# Side-chain replacements in a nanobody against a Salinibacterium thioredoxin family protein

The target was a thioredoxin family protein from an unclassified Salinibacterium.

Target sequence: MTEQPTPRVRFELFTSAFCGSCHSARIVLGHAASVIPGAVVEEHDVAFDADYAEQHDITSTPTVIVRDAEGKQVFRAEGAPSMEQVLGAAALAIHD

Starting nanobody (numbered sequentially along the chain): QVQLVESGGGLVRTGGSLRLSCAASGSGLRVLYMKWYRQAPGLQREWIATIFRRLPPLYASSVEGRFTGSRENEETVYLYLNNLEPEDTAVYYCEVFDANSNRSYWGQGTQVTVSS

In silico complex, binder last:
Amino acid sequence: MTEQPTPRVRFELFTSAFCGSCHSARIVLGHAASVIPGAVVEEHDVAFDADYAEQHDITSTPTVIVRDAEGKQVFRAEGAPSMEQVLGAAALAIHD
Amino acid sequence: QVQLVESGGGLVRTGGSLRLSCAASGSGLRVLYMKWYRQAPGLQREWIATIFRRLPPLYASSVEGRFTGSRENEETVYLYLNNLEPEDTAVYYCEVFDANSNRSYWGQGTQVTVSS
Repeated sequence: MTEQPTPRVRFELFTSAFCGSCHSARIVLGHAASVIPGAVVEEHDVAFDADYAEQHDITSTPTVIVRDAEGKQVFRAEGAPSMEQVLGAAALAIHD
Repeated sequence: QVQLVESGGGLVRTGGSLRLSCAASGSGLRVLYMKWYRQAPGLQREWIATIFRRLPPLYASSVEGRFTGSRENEETVYLYLNNLEPEDTAVYYCEVFDANSNRSYWGQGTQVTVSS
């Protein structure tokens, strides 16, 4: 069990080996995490993390799920999301 | 289902100011962002600002420093247009992205006319 603090925003990126837009999604999420304090990106290869991907009904890659500090899904997108979608989802995840 | 209404446009002189507003309504609306665009006659629609709930707004370089976006609440935003120039003459449009439907919705626009 890790002892690291819980992130304020988690970007979960689901990828595969033959994924045309996964690089674009990686870039967008990486940038968003760099400008949002307490944000992290967790990448899950759907072949390697097959049970987790199935649990979340991942049917295409890339798929992005954005979660708040309690682990609740606040946004989900299939395909590479725009920067504004990612930032807007992070803004929803940040509680007051 | 989701409706947007822009307002606040009008005729102003060069150097003048206006406040535009955009109000979104609809059941189950969960706004990721609201954006402002404008379209001058014969030109393509131009993005000008993106307004988030708890992050600073983004601006196009053409308006940065003169226009200020703010959020009144989850469903209403303002765009303050300062130091207006004739080149700012356009129909100004609002877009809302709803996280629940995963779709954008647009208003019909509000006219801004800047005279010399």

All structures and binding effects described here were inferred by computation, not observed in experiments.

## L58N

The binder's L58, in CDR2, only grazed target L87. In the prediction, L58N seemed not to matter for binding. The asparagine made no lasting target contact, suggesting that the leucine had contributed little. Elsewhere, binder R30 picked up packing against target V74, and binder T50 a hydrogen bond to target E84. The starting sequence remained the working design.

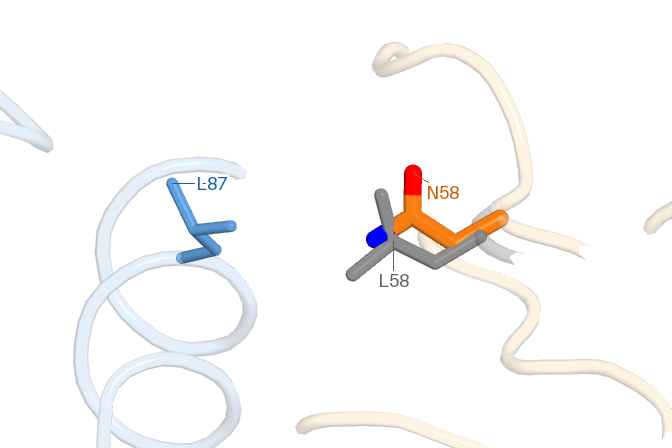
L58N near target L87, with the old side chain gray, the new one orange and target residues blue, as in every close-up. Only one of the repeated predictions is pictured each time, with dashes for its possible hydrogen bonds; a bond that most other predictions lack is treated as absent in the text.

## L32K

The binder's L32, in CDR1, lay between target strand residue F75 and helix residues Q85, G88, A89 and L92. With L32K, predicted association was strongly disfavored relative to the working design. No reliable pose emerged, and the leucine stayed. Burying a charged amine in this mostly nonpolar patch was probably costly.

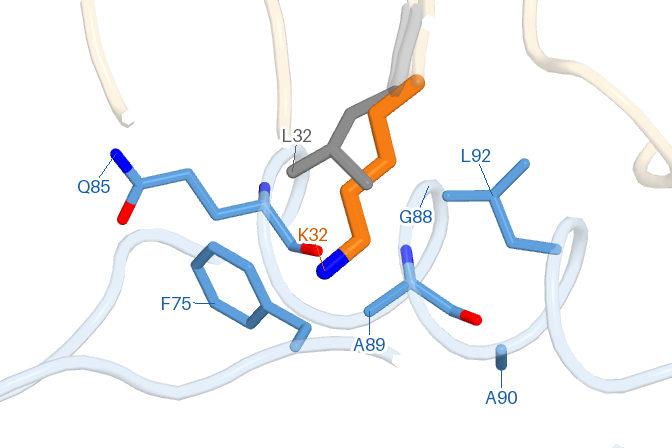
L32K overlaid on the working design's pose, with target F75, Q85, G88, A89 and L92.

## T50Y/R53M

In the binder's CDR2, T50 rested against target E84, while R53 brushed target A91. The T50Y/R53M variant was predicted to bind much less readily. It could not be placed with confidence and was dropped. Tyrosine may have been too bulky beside E84, although the two replacements were not tested separately.

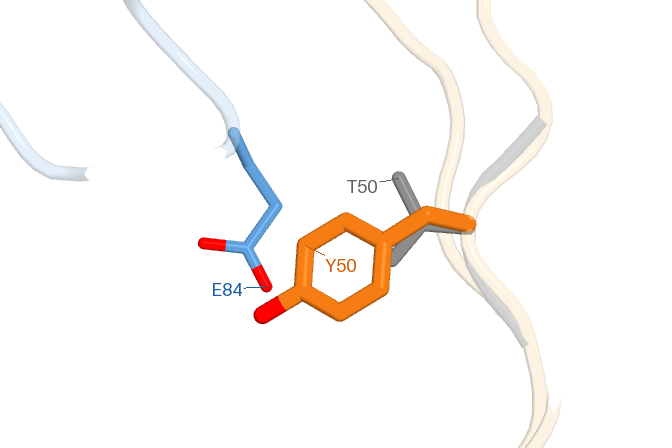
T50Y beside target E84, superimposed on the working design's pose.

## V31P

The binder's V31, in CDR1, had only marginal contact with target L92. Once V31P was introduced, the nanobody became a far weaker binder in the model, with no dependable pose, so valine was kept. Losing so faint a contact hardly explained this. Proline restricts the backbone and may have distorted the loop carrying R30 and L32.

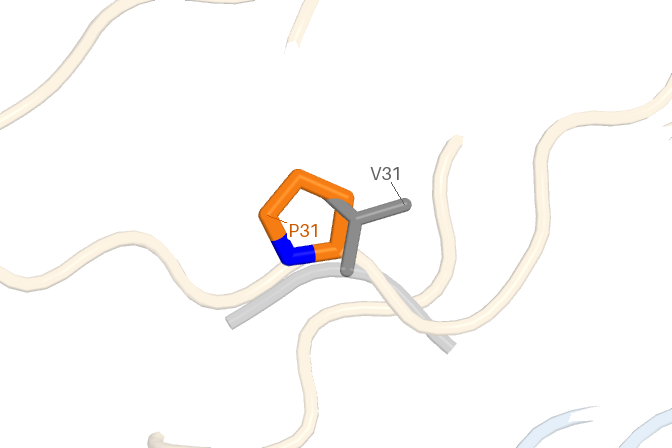
V31P overlaid on the working design's pose, with no target residue near enough to draw.

## L32F/Y33H

This variant changed binder L32, between the target's strand and helix, and neighboring Y33, which packed against target E84 and Q85. The predicted grip loosened sharply. No convincing complex formed, and neither replacement was retained. A rigid phenyl ring might not have fitted the leucine's space, or histidine might have covered the helix less well than tyrosine.

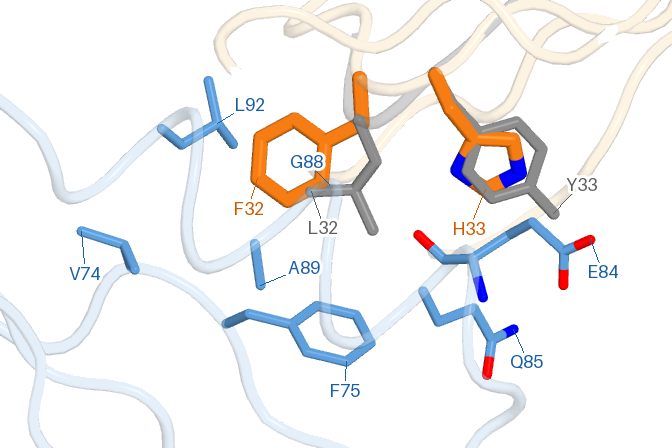
L32F/Y33H placed on the working design's pose, with target F75, E84, Q85, G88, A89 and L92.

## R30E/F52D

Binder R30, in CDR1, hydrogen-bonded to the backbone of target V74. Binder F52, in CDR2, covered target E84, L87 and G88. Computationally, R30E/F52D seemed to hurt binding badly, leaving no trustworthy pose, and it was discarded. Glutamate lacks arginine's side-chain hydrogen-bond donors, while aspartate would swap an aromatic surface for a negative charge beside E84. Either could have been responsible.

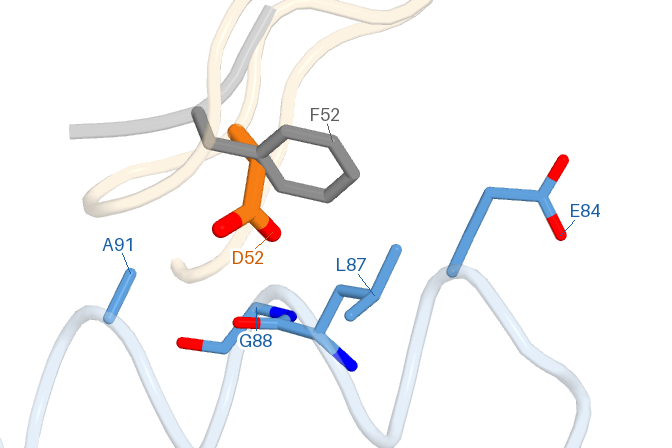
F52D superimposed on the working design's pose, with target E84, L87, G88 and A91.

## R54H

The binder's R54, in CDR2, lay along I94 and D96 in the target's C-terminal tail and formed a salt bridge with D96. For the R54H variant, computed association was heavily disfavored. Its placement was uncertain, and arginine stayed. Histidine is shorter and mostly uncharged at neutral pH, so it probably could not sustain the salt bridge.

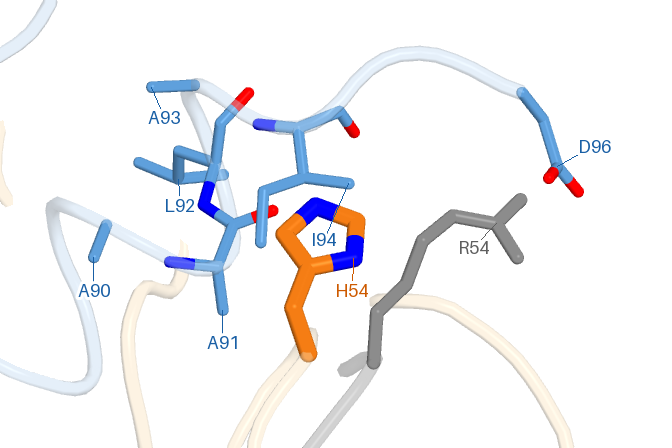
R54H overlaid on the working design's pose, with nearby target residues including A91, I94 and D96.

## Y33F/F52H

Both original binder rings leaned on the target helix, Y33 at E84 and Q85, and F52 at E84, L87 and G88. With Y33F/F52H, the nanobody was expected to bind far less readily. It lacked a reliable pose and was set aside. A smaller, more polar histidine plausibly suited L87 and G88 poorly, but this pair alone could not assign the blame.

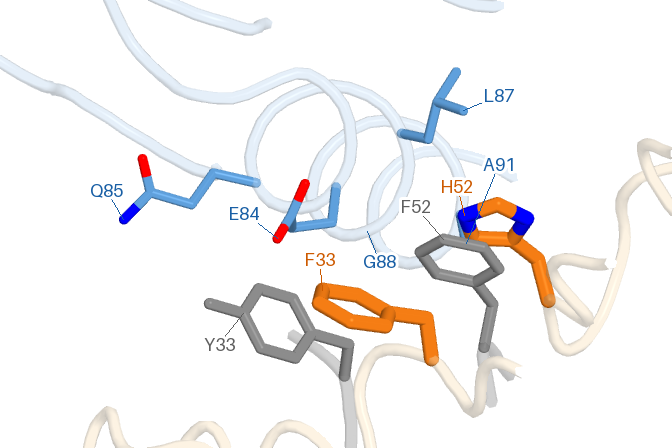
Y33F/F52H with target E84, Q85, L87, G88 and A91.

## N102Q

The binder's N102, in CDR3, only just reached target F75 and R76. N102Q made it a tighter binder in the prediction and became the working design. The glutamine packed against F75 and hydrogen-bonded to the R76 backbone, probably because its extra methylene brought the amide within reach of the strand. Binder T50 also gained a hydrogen bond to target E84, though that had appeared with L58N without evident benefit.

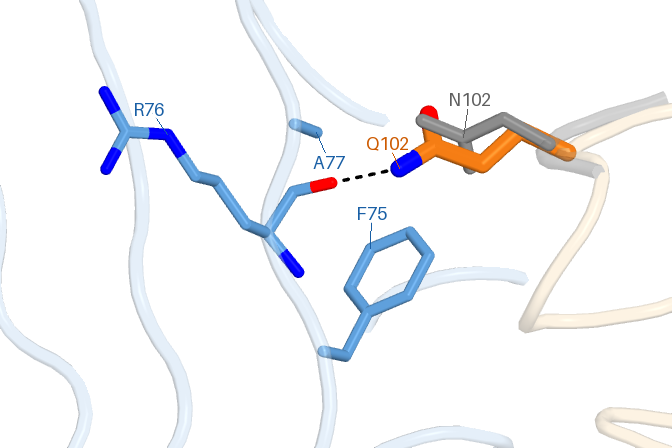
N102Q beside target F75, R76 and A77.

## L32W/R54L

Binder L32 still sat between the target's strand and helix. Binder R54 now hydrogen-bonded to the backbone of target I94 and packed along I94, H95 and D96, keeping its D96 salt bridge. L32W/R54L greatly loosened the modelled grip, gave no credible pose and was not kept. Tryptophan may have overfilled its site, and leucine could supply neither of arginine's polar interactions.

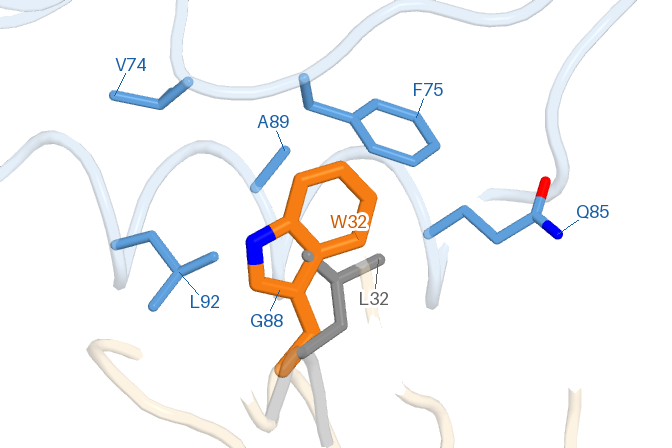
L32W placed on the working design's pose, with target F75, Q85, G88, A89 and L92.

## F52S/L55F

Binder F52 covered target E84, L87 and G88, while binder L55, also in CDR2, rested on target L87 and A91. In the calculation, F52S/L55F seemed very damaging to binding. No pose was well supported, and the working design stood. Serine would have removed most of the packing surface at position 52, and the added ring at 55 may have crowded the helix.

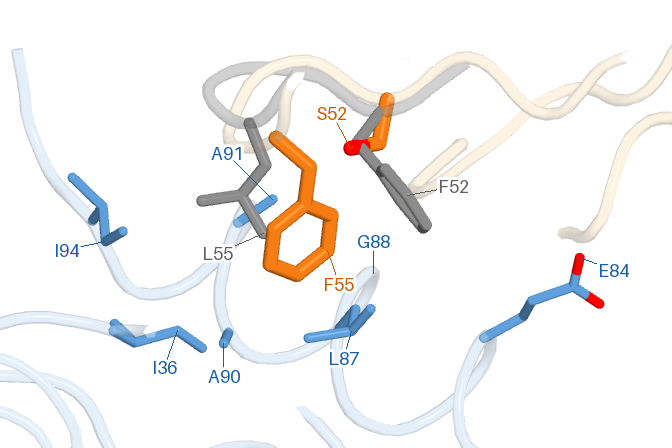
F52S/L55F overlaid on the working design's pose, with nearby target residues including E84, L87, G88 and A91.

## R53N

In the working design, binder R53 skimmed target A91 and L92. With R53N, predicted association was about on par, and the replacement was not adopted. Asparagine packed against A91 to no clear advantage. Arginine's charge and length appeared dispensable here, which made T50Y the likelier problem in T50Y/R53M, without proving it.

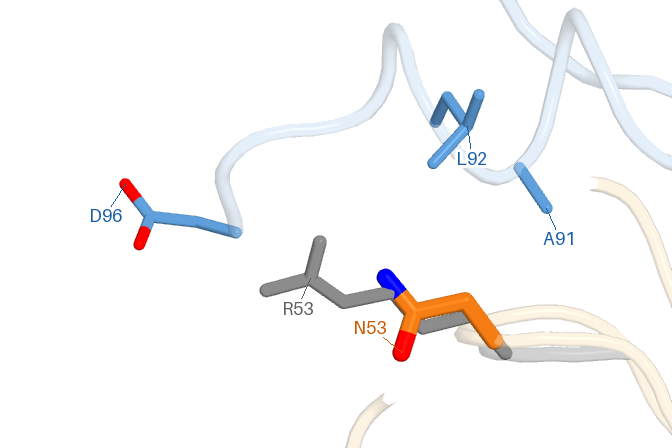
R53N with target A91, L92 and D96.

## K35Y/R53T

Binder K35, in CDR1, packed against target E84 and by now formed a salt bridge with it, whereas binder R53 remained peripheral. The K35Y/R53T variant was predicted to bind much less readily. It had no dependable pose and was dropped. Since position 53 had tolerated asparagine, the likelier cause was trading the positive charge at 35 for a bulky neutral ring.

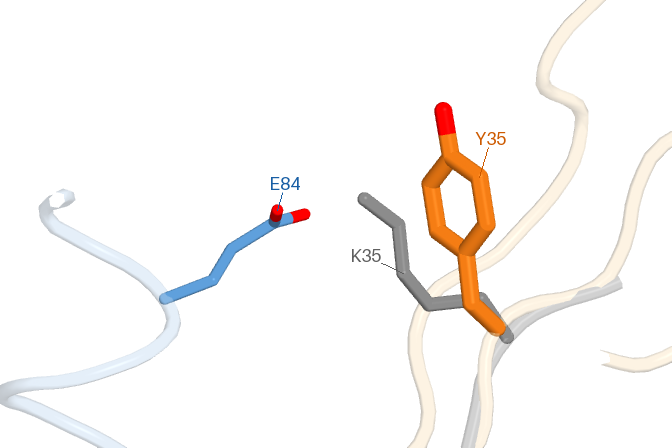
K35Y beside target E84, superimposed on the working design's pose.

## Y33F/K35R

Binder Y33 lay against target E84 and Q85, with binder K35 pairing with E84. Once Y33F/K35R was introduced, the nanobody became a tighter binder in the model, and both replacements entered the working design.

Phenylalanine kept the same packing partners, so the hydroxyl seemed unnecessary. Arginine kept the salt bridge, perhaps with better geometry, though neither replacement could be credited alone. The tolerance of F33 here also pointed toward F52H as the trouble in Y33F/F52H.

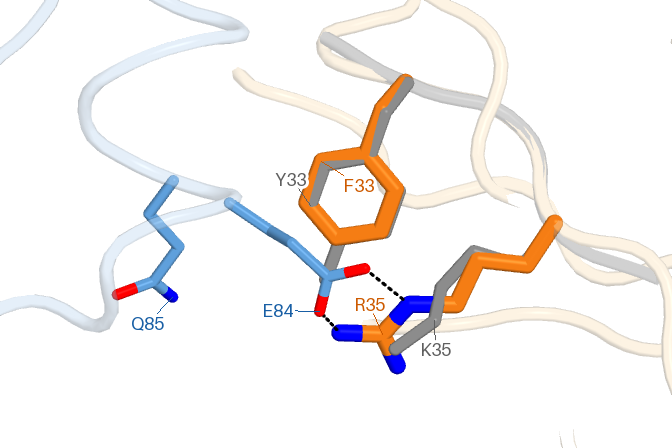
Y33F/K35R with target E84 and Q85.

## F97Q/R103E

In the binder's CDR3, F97 packed against target Q85, and R103 had no persistent target contact. F97Q/R103E tightened the predicted grip and was carried forward.

Q97 hydrogen-bonded to Q85, plausibly a better match for that polar amide than a phenyl ring. Binder E103 still made no steady contact, and binder L32 lost its packing against target L92. The new hydrogen bond was the most visible explanation, but an indirect effect of reversing the charge at 103 remained possible.

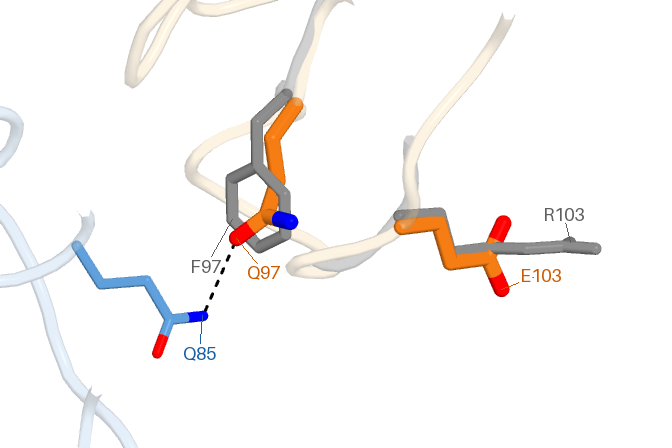
F97Q/R103E with target Q85.

## L55P

Binder L55 rested on target L87 and A91. In the prediction, L55P seemed to hurt binding severely, so leucine was retained. Proline made only glancing contact with L87. Binder F52 also lost its packing on target G88, and binder R54 lost its hydrogen bond to the target's I94 backbone and its packing on D96. Proline probably both removed nonpolar surface and shifted CDR2.

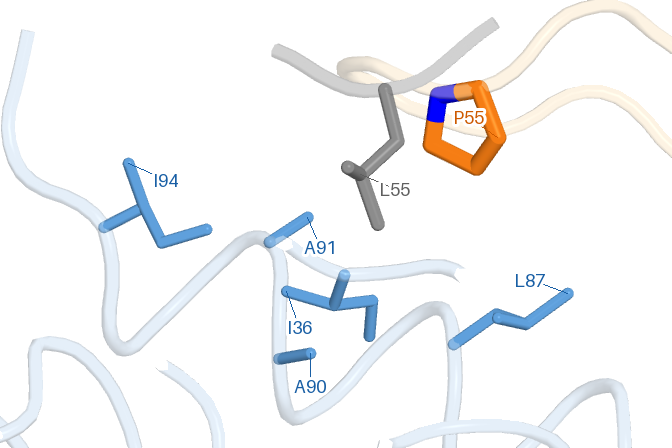
L55P with target I36, L87, A90, A91 and I94.

## What the predictions favor against this target

The best design carried Y33F/K35R/F97Q/N102Q/R103E. It was predicted to bind far better than the start, with a confidently modelled interface.

Final sequence: QVQLVESGGGLVRTGGSLRLSCAASGSGLRVLFMRWYRQAPGLQREWIATIFRRLPPLYASSVEGRFTGSRENEETVYLYLNNLEPEDTAVYYCEVQDANSQESYWGQGTQVTVSS

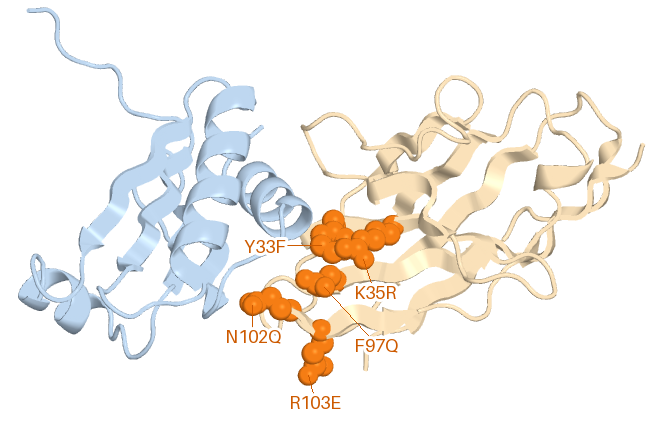
The final complex, with the target pale blue, the binder pale orange and side chains differing from the start as orange spheres.

The predictions favored close nonpolar packing along the target's helix from E84 to L92. On the binder, that meant leucine at 32 between the helix and target F75, aromatic rings at 33 and 52, and leucine at 55 over target L87 and A91.

Around that core, they favored positive charges facing the target's acids, with binder R35 at E84 and binder R54 at D96. The small binder T50 also hydrogen-bonded to E84. Glutamine suited binder positions 97 and 102, reaching target Q85 and the R76 backbone, while binder R30 held the target's V74 backbone. Binder positions 53 and 58 each accepted asparagine with little effect.

The clearest things to avoid in the binder were lysine at 32, histidine at 54, and proline at 31 or 55. Larger rings at 32, polar residues at 52, and tyrosine at 35 or 50 also looked unfavorable, though that evidence came only from paired replacements.